Client: The target is a DUF982 domain-containing protein from Aquamicrobium.

Target sequence: MSTRTFDSPVFVKQSSGLIQEIACLEDALEFLYEWPGERRGPIHATALRACQKAFETDYPLAAARAAFVGFAKSSRILEDITATMPWSHVTSSTAGSARGA

Starting antibody Fv, numbered sequentially along each chain: VH: QVQLVQSGGEVKKPGASVKVSCKASGYTYGNLGISWVRQAPGQGLEWMGWIISDGGKTKYAQKVQGRVSMTIDTHTSTANMELRSLRSDDTAVYYCAKISHFPIGDILITNIDVWGQGTTVTVSS VL: DVVMTQSPLSLPVTLGQPASISCRSSQSLVLINGYTNLSWFQQRPGQSPRRLIYKVSTRASGVPDRFSGSGSGTDFTLKISRVEAEDVGVYYCMQSKGGTSTFGGGTKVEIK

The predicted pose of the binder on its target:
Amino acid sequence: MSTRTFDSPVFVKQSSGLIQEIACLEDALEFLYEWPGERRGPIHATALRACQKAFETDYPLAAARAAFVGFAKSSRILEDITATMPWSHVTSSTAGSARGA
Amino acid sequence: QVQLVQSGGEVKKPGASVKVSCKASGYTYGNLGISWVRQAPGQGLEWMGWIISDGGKTKYAQKVQGRVSMTIDTHTSTANMELRSLRSDDTAVYYCAKISHFPIGDILITNIDVWGQGTTVTVSS
Amino acid sequence: DVVMTQSPLSLPVTLGQPASISCRSSQSLVLINGYTNLSWFQQRPGQSPRRLIYKVSTRASGVPDRFSGSGSGTDFTLKISRVEAEDVGVYYCMQSKGGTSTFGGGTKVEIK
């Protein structure tokens, strides 16, 4: 198992409307690097820095997760899956299904 | 979910060029990464290179360096791979594959996730 | 360039029995903080490859739990705990250290 797994995954809404699971530091880094350049601001930069620092050093994984959550909130993509869809399953998808959550 | 749809198969003569297209759908991010992999008949997989749309950064396998060019059109989310000066041993199925990527120091960490359906290129006289 | 060596080249297996595929690299694949970028792909007859395992042991979404990956440094293993008929195909390991990628030569799994 990767030692960079978050204590709990972060769920984000993809541009397609599907829900994407961010379960580990690598998932967060990939998401942040795929984020459109014209939509990158200070909160994106903070999240990217925190996640890079946690990947490269012993910077706390929980702090990197919190920074990513702040980015997801500010970008209005954060999903609270437990509050809105108690019956739906949440799994890592293979690039997200076309159907919404 | 991301889907990759490739252009149709082609028959070419030695010395010609071929251009294989790969359209990503279900993807709206601004920094698309595509890897190209080929497979000669009855043979294994051979990595050819990757391209990242941000800055047009490329890396090519040494075996095809100088004969290959890769581009991405970010407006259409379409990658193109051109292989020039074709030889009979370039006969293969050519795959595109979406990569995820991030830099750590000077190293670009890449990971192949989704594959296209493949494009058969036949080089014969 | 990193050379990836797979064994065996051909692996006939009885249905329901375990299968084990080895992959060895010519140099360590370990990057910063133990990160190791080693993946396994399955190619069923007539199909495109699909990802089974990445980061040595992380199963890709939708991959059955009978598939597992392990190893470190230069030696890596893909295991199928109980082979099913749909597992017929060629399996490839791949490394991506240093910005380039190299595939192993492949292992053909077939039902005997």

Consultant: All structures and binding outcomes discussed here are predicted rather than measured.

Client: The first candidate is heavy-chain S100Q, in CDR-H3, where the serine rests against target Glu30 and hydrogen-bonds to it. True or false: this edit strengthens predicted binding.

Consultant: True, predicted binding improves, and this becomes the running best. Glutamine makes the same kinds of contact with Glu30, so the contacts alone don't explain the gain.

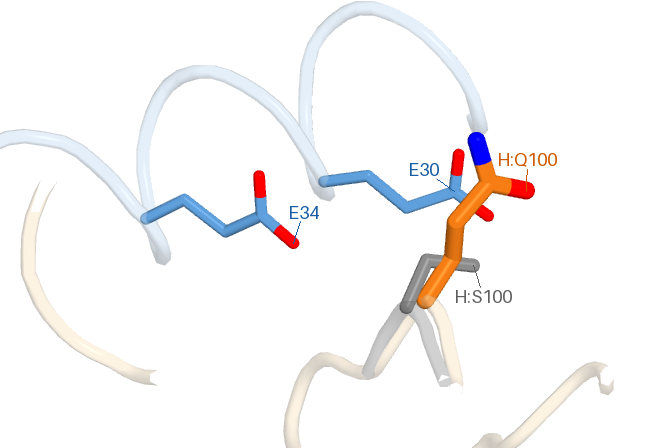
Heavy-chain S100Q beside target Glu30 and Glu34, with the old side chain gray, the new one orange and target residues blue. Throughout, dashed lines are the polar contacts of just the one model drawn; a bond that most other predictions lack is treated as absent in the text.

Client: Next come heavy-chain G30K and F102Y together. Gly30 shares a backbone hydrogen bond with target Glu34, while Phe102 lies against target Glu26, Leu29, Glu30, Tyr33 and Phe55. Might this variant be expected to bind more poorly?

Consultant: Yes, far poorer binding is expected, and neither new residue can be placed reliably. Losing glycine's flexibility or burying a hydroxyl could be costly, but the effects can't be separated.

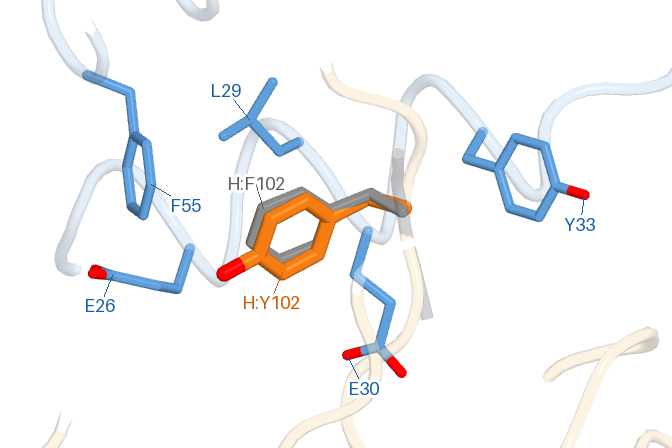
Heavy-chain F102Y with target Glu26, Leu29, Glu30, Tyr33 and Phe55.

Client: Heavy-chain F102M alone replaces that same ring against the target's helices. Where does it land relative to the running best?

Consultant: Below it, in the predictions. Methionine keeps target Glu26, Leu29 and Phe55 but misses Glu30 and Tyr33. Heavy-chain Leu108 picks up target Tyr33, while heavy-chain Ile104 loses target Gln52. A flexible chain probably fills this site less well than a flat phenyl ring.

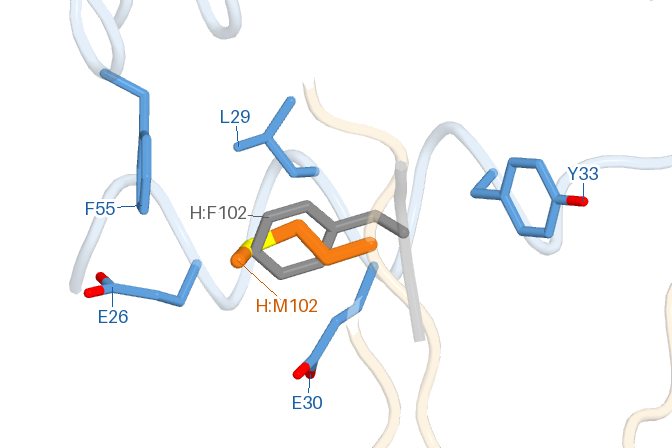
Heavy-chain F102M with target Glu26, Leu29, Glu30, Tyr33 and Phe55.

Client: Light-chain Tyr35, in CDR-L1, touches target Arg4, Glu26 and Phe55. True or false: Y35Q strengthens binding.

Consultant: False; modelled binding gets much weaker. The glutamine's position is uncertain, but it plausibly cannot replace the broad surface of an aromatic ring.

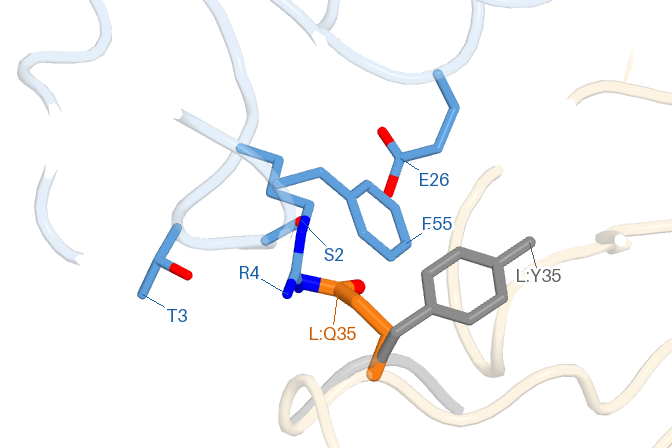
Light-chain Y35Q laid onto the earlier design's pose, near target Arg4, Glu26 and Phe55.

Client: Heavy-chain Tyr29, in CDR-H1, sits against target Phe31, Trp35 and Pro36. Might Y29V be expected to bind more poorly?

Consultant: No; predicted binding is similar, and the running best keeps tyrosine. Valine only grazes target Glu34 and Pro36, which suggests that this ring's contacts add little.

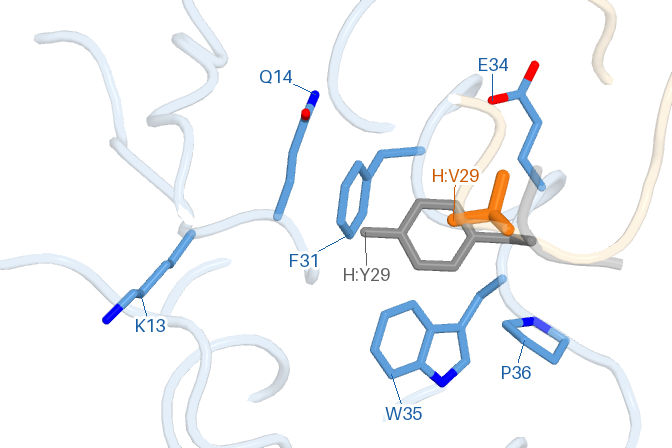
Heavy-chain Y29V near target Phe31, Glu34, Trp35 and Pro36.

Client: Heavy-chain Ile104, in CDR-H3, contacts target Gln52, Phe55 and Glu56. Where does I104L land?

Consultant: Below the running best, as computed, with no dependable placement for the leucine. The side chains are equal in size, so isoleucine's branching near the backbone may suit this helix better.

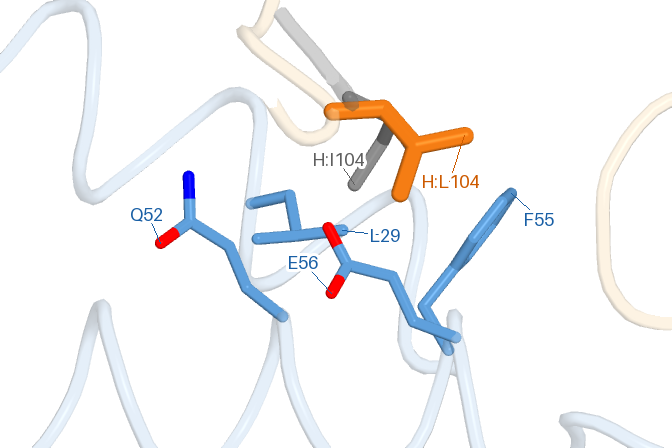
Heavy-chain I104L with target Leu29, Gln52, Phe55 and Glu56.

Client: In the same loop, heavy-chain His101 leans on target Tyr33. True or false: H101V strengthens binding.

Consultant: True, predicted binding improves greatly, and the edit is carried forward. Valine still touches Tyr33, now joined by heavy-chain Ile52 and Leu108, and heavy-chain Ile109 reaches target Phe55. Heavy-chain Gln100 loses its hydrogen bond to target Glu30, and heavy-chain Phe102 leaves Tyr33. A smaller, nonpolar residue may let its hydrophobic neighbours settle closer to the target.

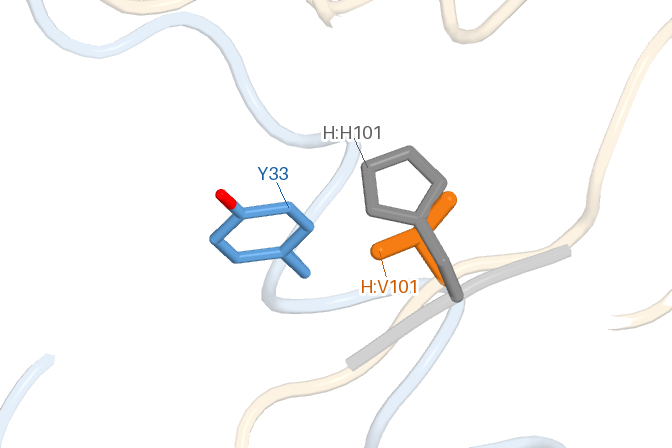
Heavy-chain H101V beside target Tyr33.

Client: Now take heavy-chain N31D with K57L. Asn31 hydrogen-bonds to the target backbone at Tyr33 and Glu34 and rests against Glu34; Lys57, in CDR-H2, hydrogen-bonds to target Tyr33. Might this candidate bind more poorly?

Consultant: Yes, much poorer binding is expected. Neither replacement has a trustworthy position. Aspartate lacks asparagine's side-chain donor and brings negative charge near Glu34, while leucine's side chain cannot hydrogen-bond. Either could be responsible.

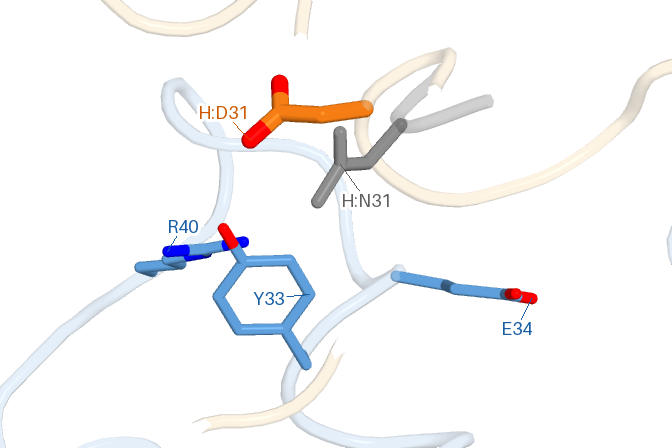
Heavy-chain N31D with target Tyr33, Glu34 and Arg40.

Client: Another candidate pairs heavy-chain D54N with I104L. Asp54, in CDR-H2, forms a salt bridge with target Arg40, and Ile104 touches target Gln52, Phe55 and Glu56. Where does it land?

Consultant: Far below the running best, by prediction. Asparagine merely brushes target Tyr33 and Arg40, and leucine misses Gln52. Heavy-chain Ile109 and light-chain Asn33 and Tyr35 also lose contacts, though heavy-chain Tyr29 and Gln100 gain some. The missing salt bridge may add to the cost that I104L shows alone.

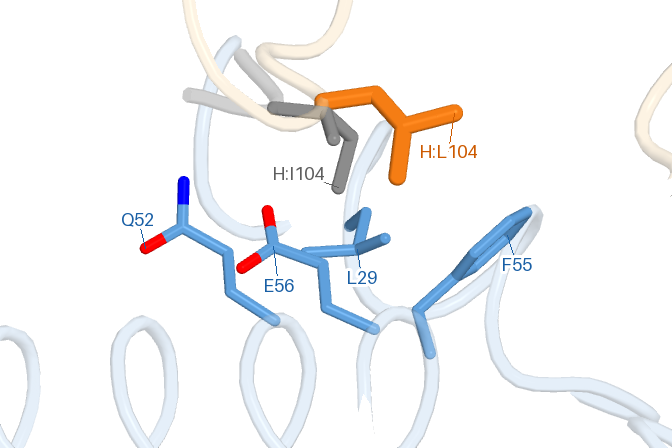
Heavy-chain I104L, from the pair with D54N, near target Gln52, Phe55 and Glu56.

Client: Heavy-chain Ile52, in CDR-H2, lies against target Tyr33. True or false: I52Q strengthens binding.

Consultant: False; computed binding gets far weaker. Glutamine hydrogen-bonds to Tyr33, but heavy-chain Ile109 loses target Phe55, and light-chain Asn33 loses its bond to the backbone of target Glu56. Here the tyrosine seems better served by nonpolar cover than by a polar partner.

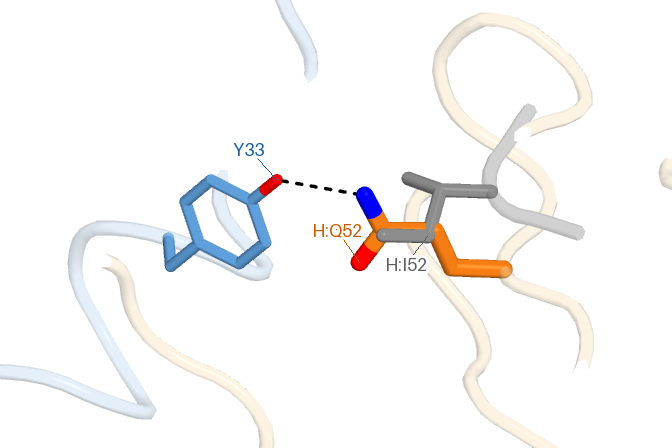
Heavy-chain I52Q beside target Tyr33.

Client: Heavy-chain D54W replaces the aspartate paired with target Arg40. Might it bind more poorly?

Consultant: Yes, poorer binding is expected. Tryptophan rests on target Gly37, and heavy-chain Gln100 regains its hydrogen bond to target Glu30, but these apparently don't repay the lost charge pair.

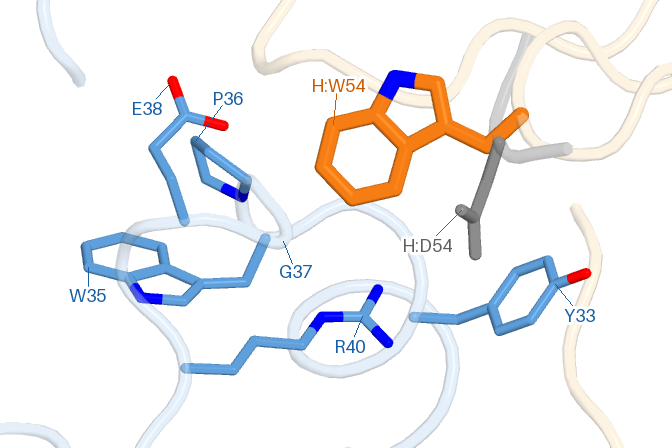
Heavy-chain D54W near target Tyr33, Gly37 and Arg40.

Client: Consider heavy-chain Q100R with I104L. Gln100 touches target Glu30, and Ile104 still meets target Gln52, Phe55 and Glu56. Where does this pair land relative to the running best?

Consultant: On par in the predictions, so neither edit is kept. Arginine forms salt bridges with target Glu30 and Glu34, while leucine again misses Gln52. Heavy-chain Pro103 and Ile109 lose contacts, and light-chain Asn33 trades a hydrogen bond for packing. Arginine may offset leucine's cost, but no candidate isolates it.

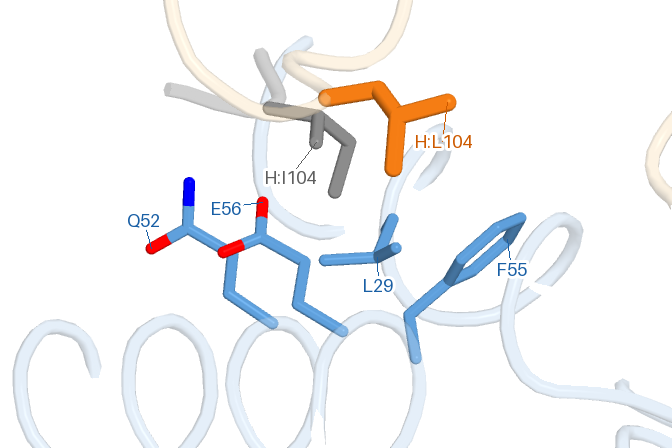
Heavy-chain I104L, from the pair with Q100R, near target Gln52, Phe55 and Glu56.

Client: Heavy-chain Gln100 and Val101 touch target Glu30 and Tyr33, respectively. True or false: Q100S with V101A strengthens binding.

Consultant: True, modelled binding improves, and both edits enter the running best. Serine and alanine keep the same partners, so the contacts offer no explanation. Smaller side chains might ease crowding, though neither edit can take the credit alone.

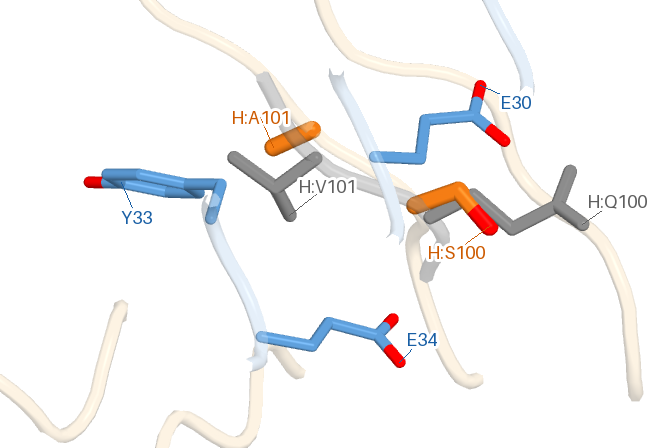
Heavy-chain Q100S and V101A with target Glu30, Tyr33 and Glu34.

Client: Heavy-chain I104Q and L108F change the isoleucine on target Gln52, Phe55 and Glu56 and the leucine on target Tyr33. Might this variant bind more poorly?

Consultant: Yes, far poorer binding is expected. Glutamine hydrogen-bonds to Glu56 but leaves Gln52, and phenylalanine stays on Tyr33. Despite new hydrogen bonds elsewhere, heavy-chain Asp54, Ala101 and Pro103 lose their links to target Arg40, Tyr33 and Gln52, respectively. Added polarity, added bulk or both may disturb the fit.

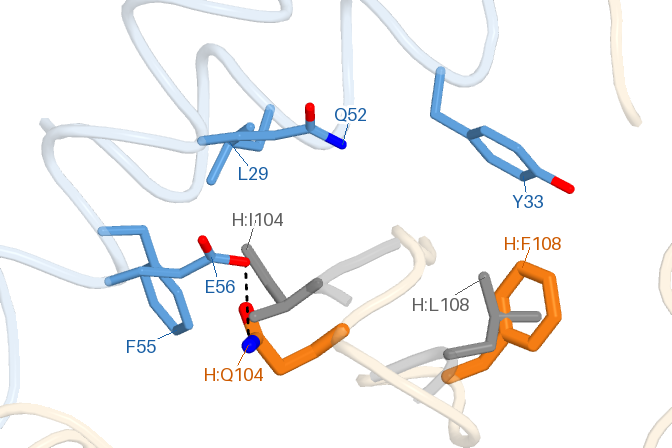
Heavy-chain I104Q and L108F near target Tyr33, Gln52, Phe55 and Glu56.

Client: Heavy-chain Pro103 sits against target Tyr33, and its backbone hydrogen-bonds to target Gln52. Where does P103R land?

Consultant: Below the running best, as modelled. Arginine keeps the backbone bond but not the Tyr33 contact, and heavy-chain Gly105 loses its backbone bond to target Glu56. Proline probably both covers the tyrosine and shapes the loop.

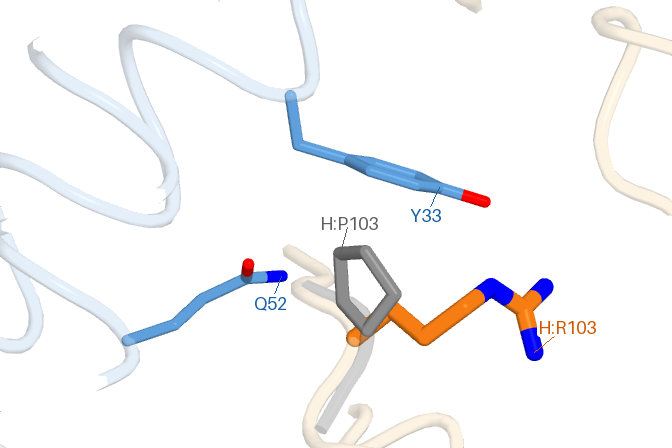
Heavy-chain P103R with target Tyr33 and Gln52.

Client: Heavy-chain Thr110, in CDR-H3, has no consistent contact with the target. True or false: T110S strengthens binding.

Consultant: False; predicted binding is essentially unchanged, and threonine stays. Serine makes no lasting contact either, which likely explains the tolerance.

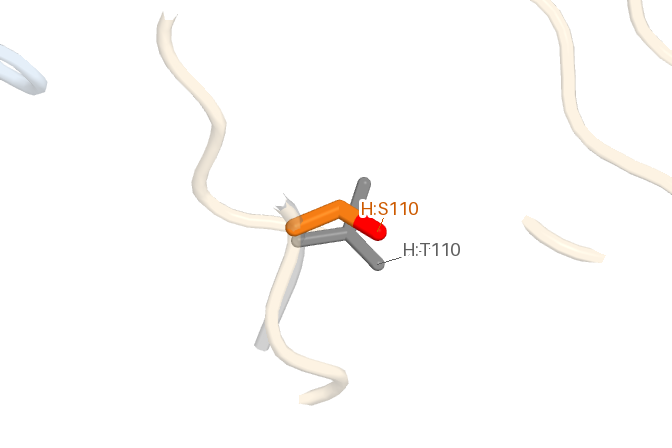
Heavy-chain T110S, with no target residue close enough to draw.

Client: Which design is best overall?

Consultant: The one produced by heavy-chain Q100S with V101A, which is predicted to bind far better than the start, with a confidently modelled interface. Position 100 is back to serine, so the only net edit is heavy-chain H101A.

Final design: VH: QVQLVQSGGEVKKPGASVKVSCKASGYTYGNLGISWVRQAPGQGLEWMGWIISDGGKTKYAQKVQGRVSMTIDTHTSTANMELRSLRSDDTAVYYCAKISAFPIGDILITNIDVWGQGTTVTVSS VL: DVVMTQSPLSLPVTLGQPASISCRSSQSLVLINGYTNLSWFQQRPGQSPRRLIYKVSTRASGVPDRFSGSGSGTDFTLKISRVEAEDVGVYYCMQSKGGTSTFGGGTKVEIK

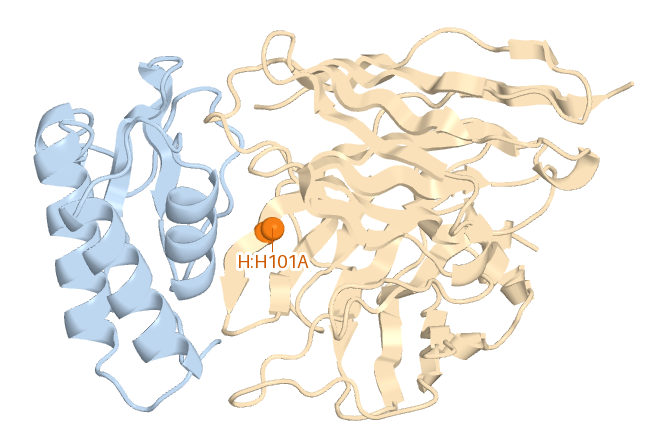
The whole final complex, with the target pale blue, the binder pale orange and the heavy-chain H101A side chain as orange spheres.

Client: What does this target want from a binder?

Consultant: The predictions favor closely fitted nonpolar cover around target Tyr33 and Phe55. On the heavy chain, that means a small residue at 101, phenylalanine at 102, proline at 103 and isoleucine at 52 and 104, supported by Leu108 and Ile109. Light-chain position 35 favors its tyrosine.

Around that core, the favored design pairs heavy-chain Asp54 with target Arg40 and bonds heavy-chain Asn31 to the target backbone. Heavy-chain Lys98 and light-chain Lys55 pair with target Glu34 and Glu26, and light-chain Asn33 bonds to the target backbone, though no edit tests these three.

The predictions argue against glutamine at heavy-chain 52 or light-chain 35, against removing the charge at heavy-chain 54, and against even conservative swaps at heavy-chain 102 and 104. Heavy-chain 29 and 110 tolerate the edits tried, while the preference at heavy-chain 100 may depend on its neighbours.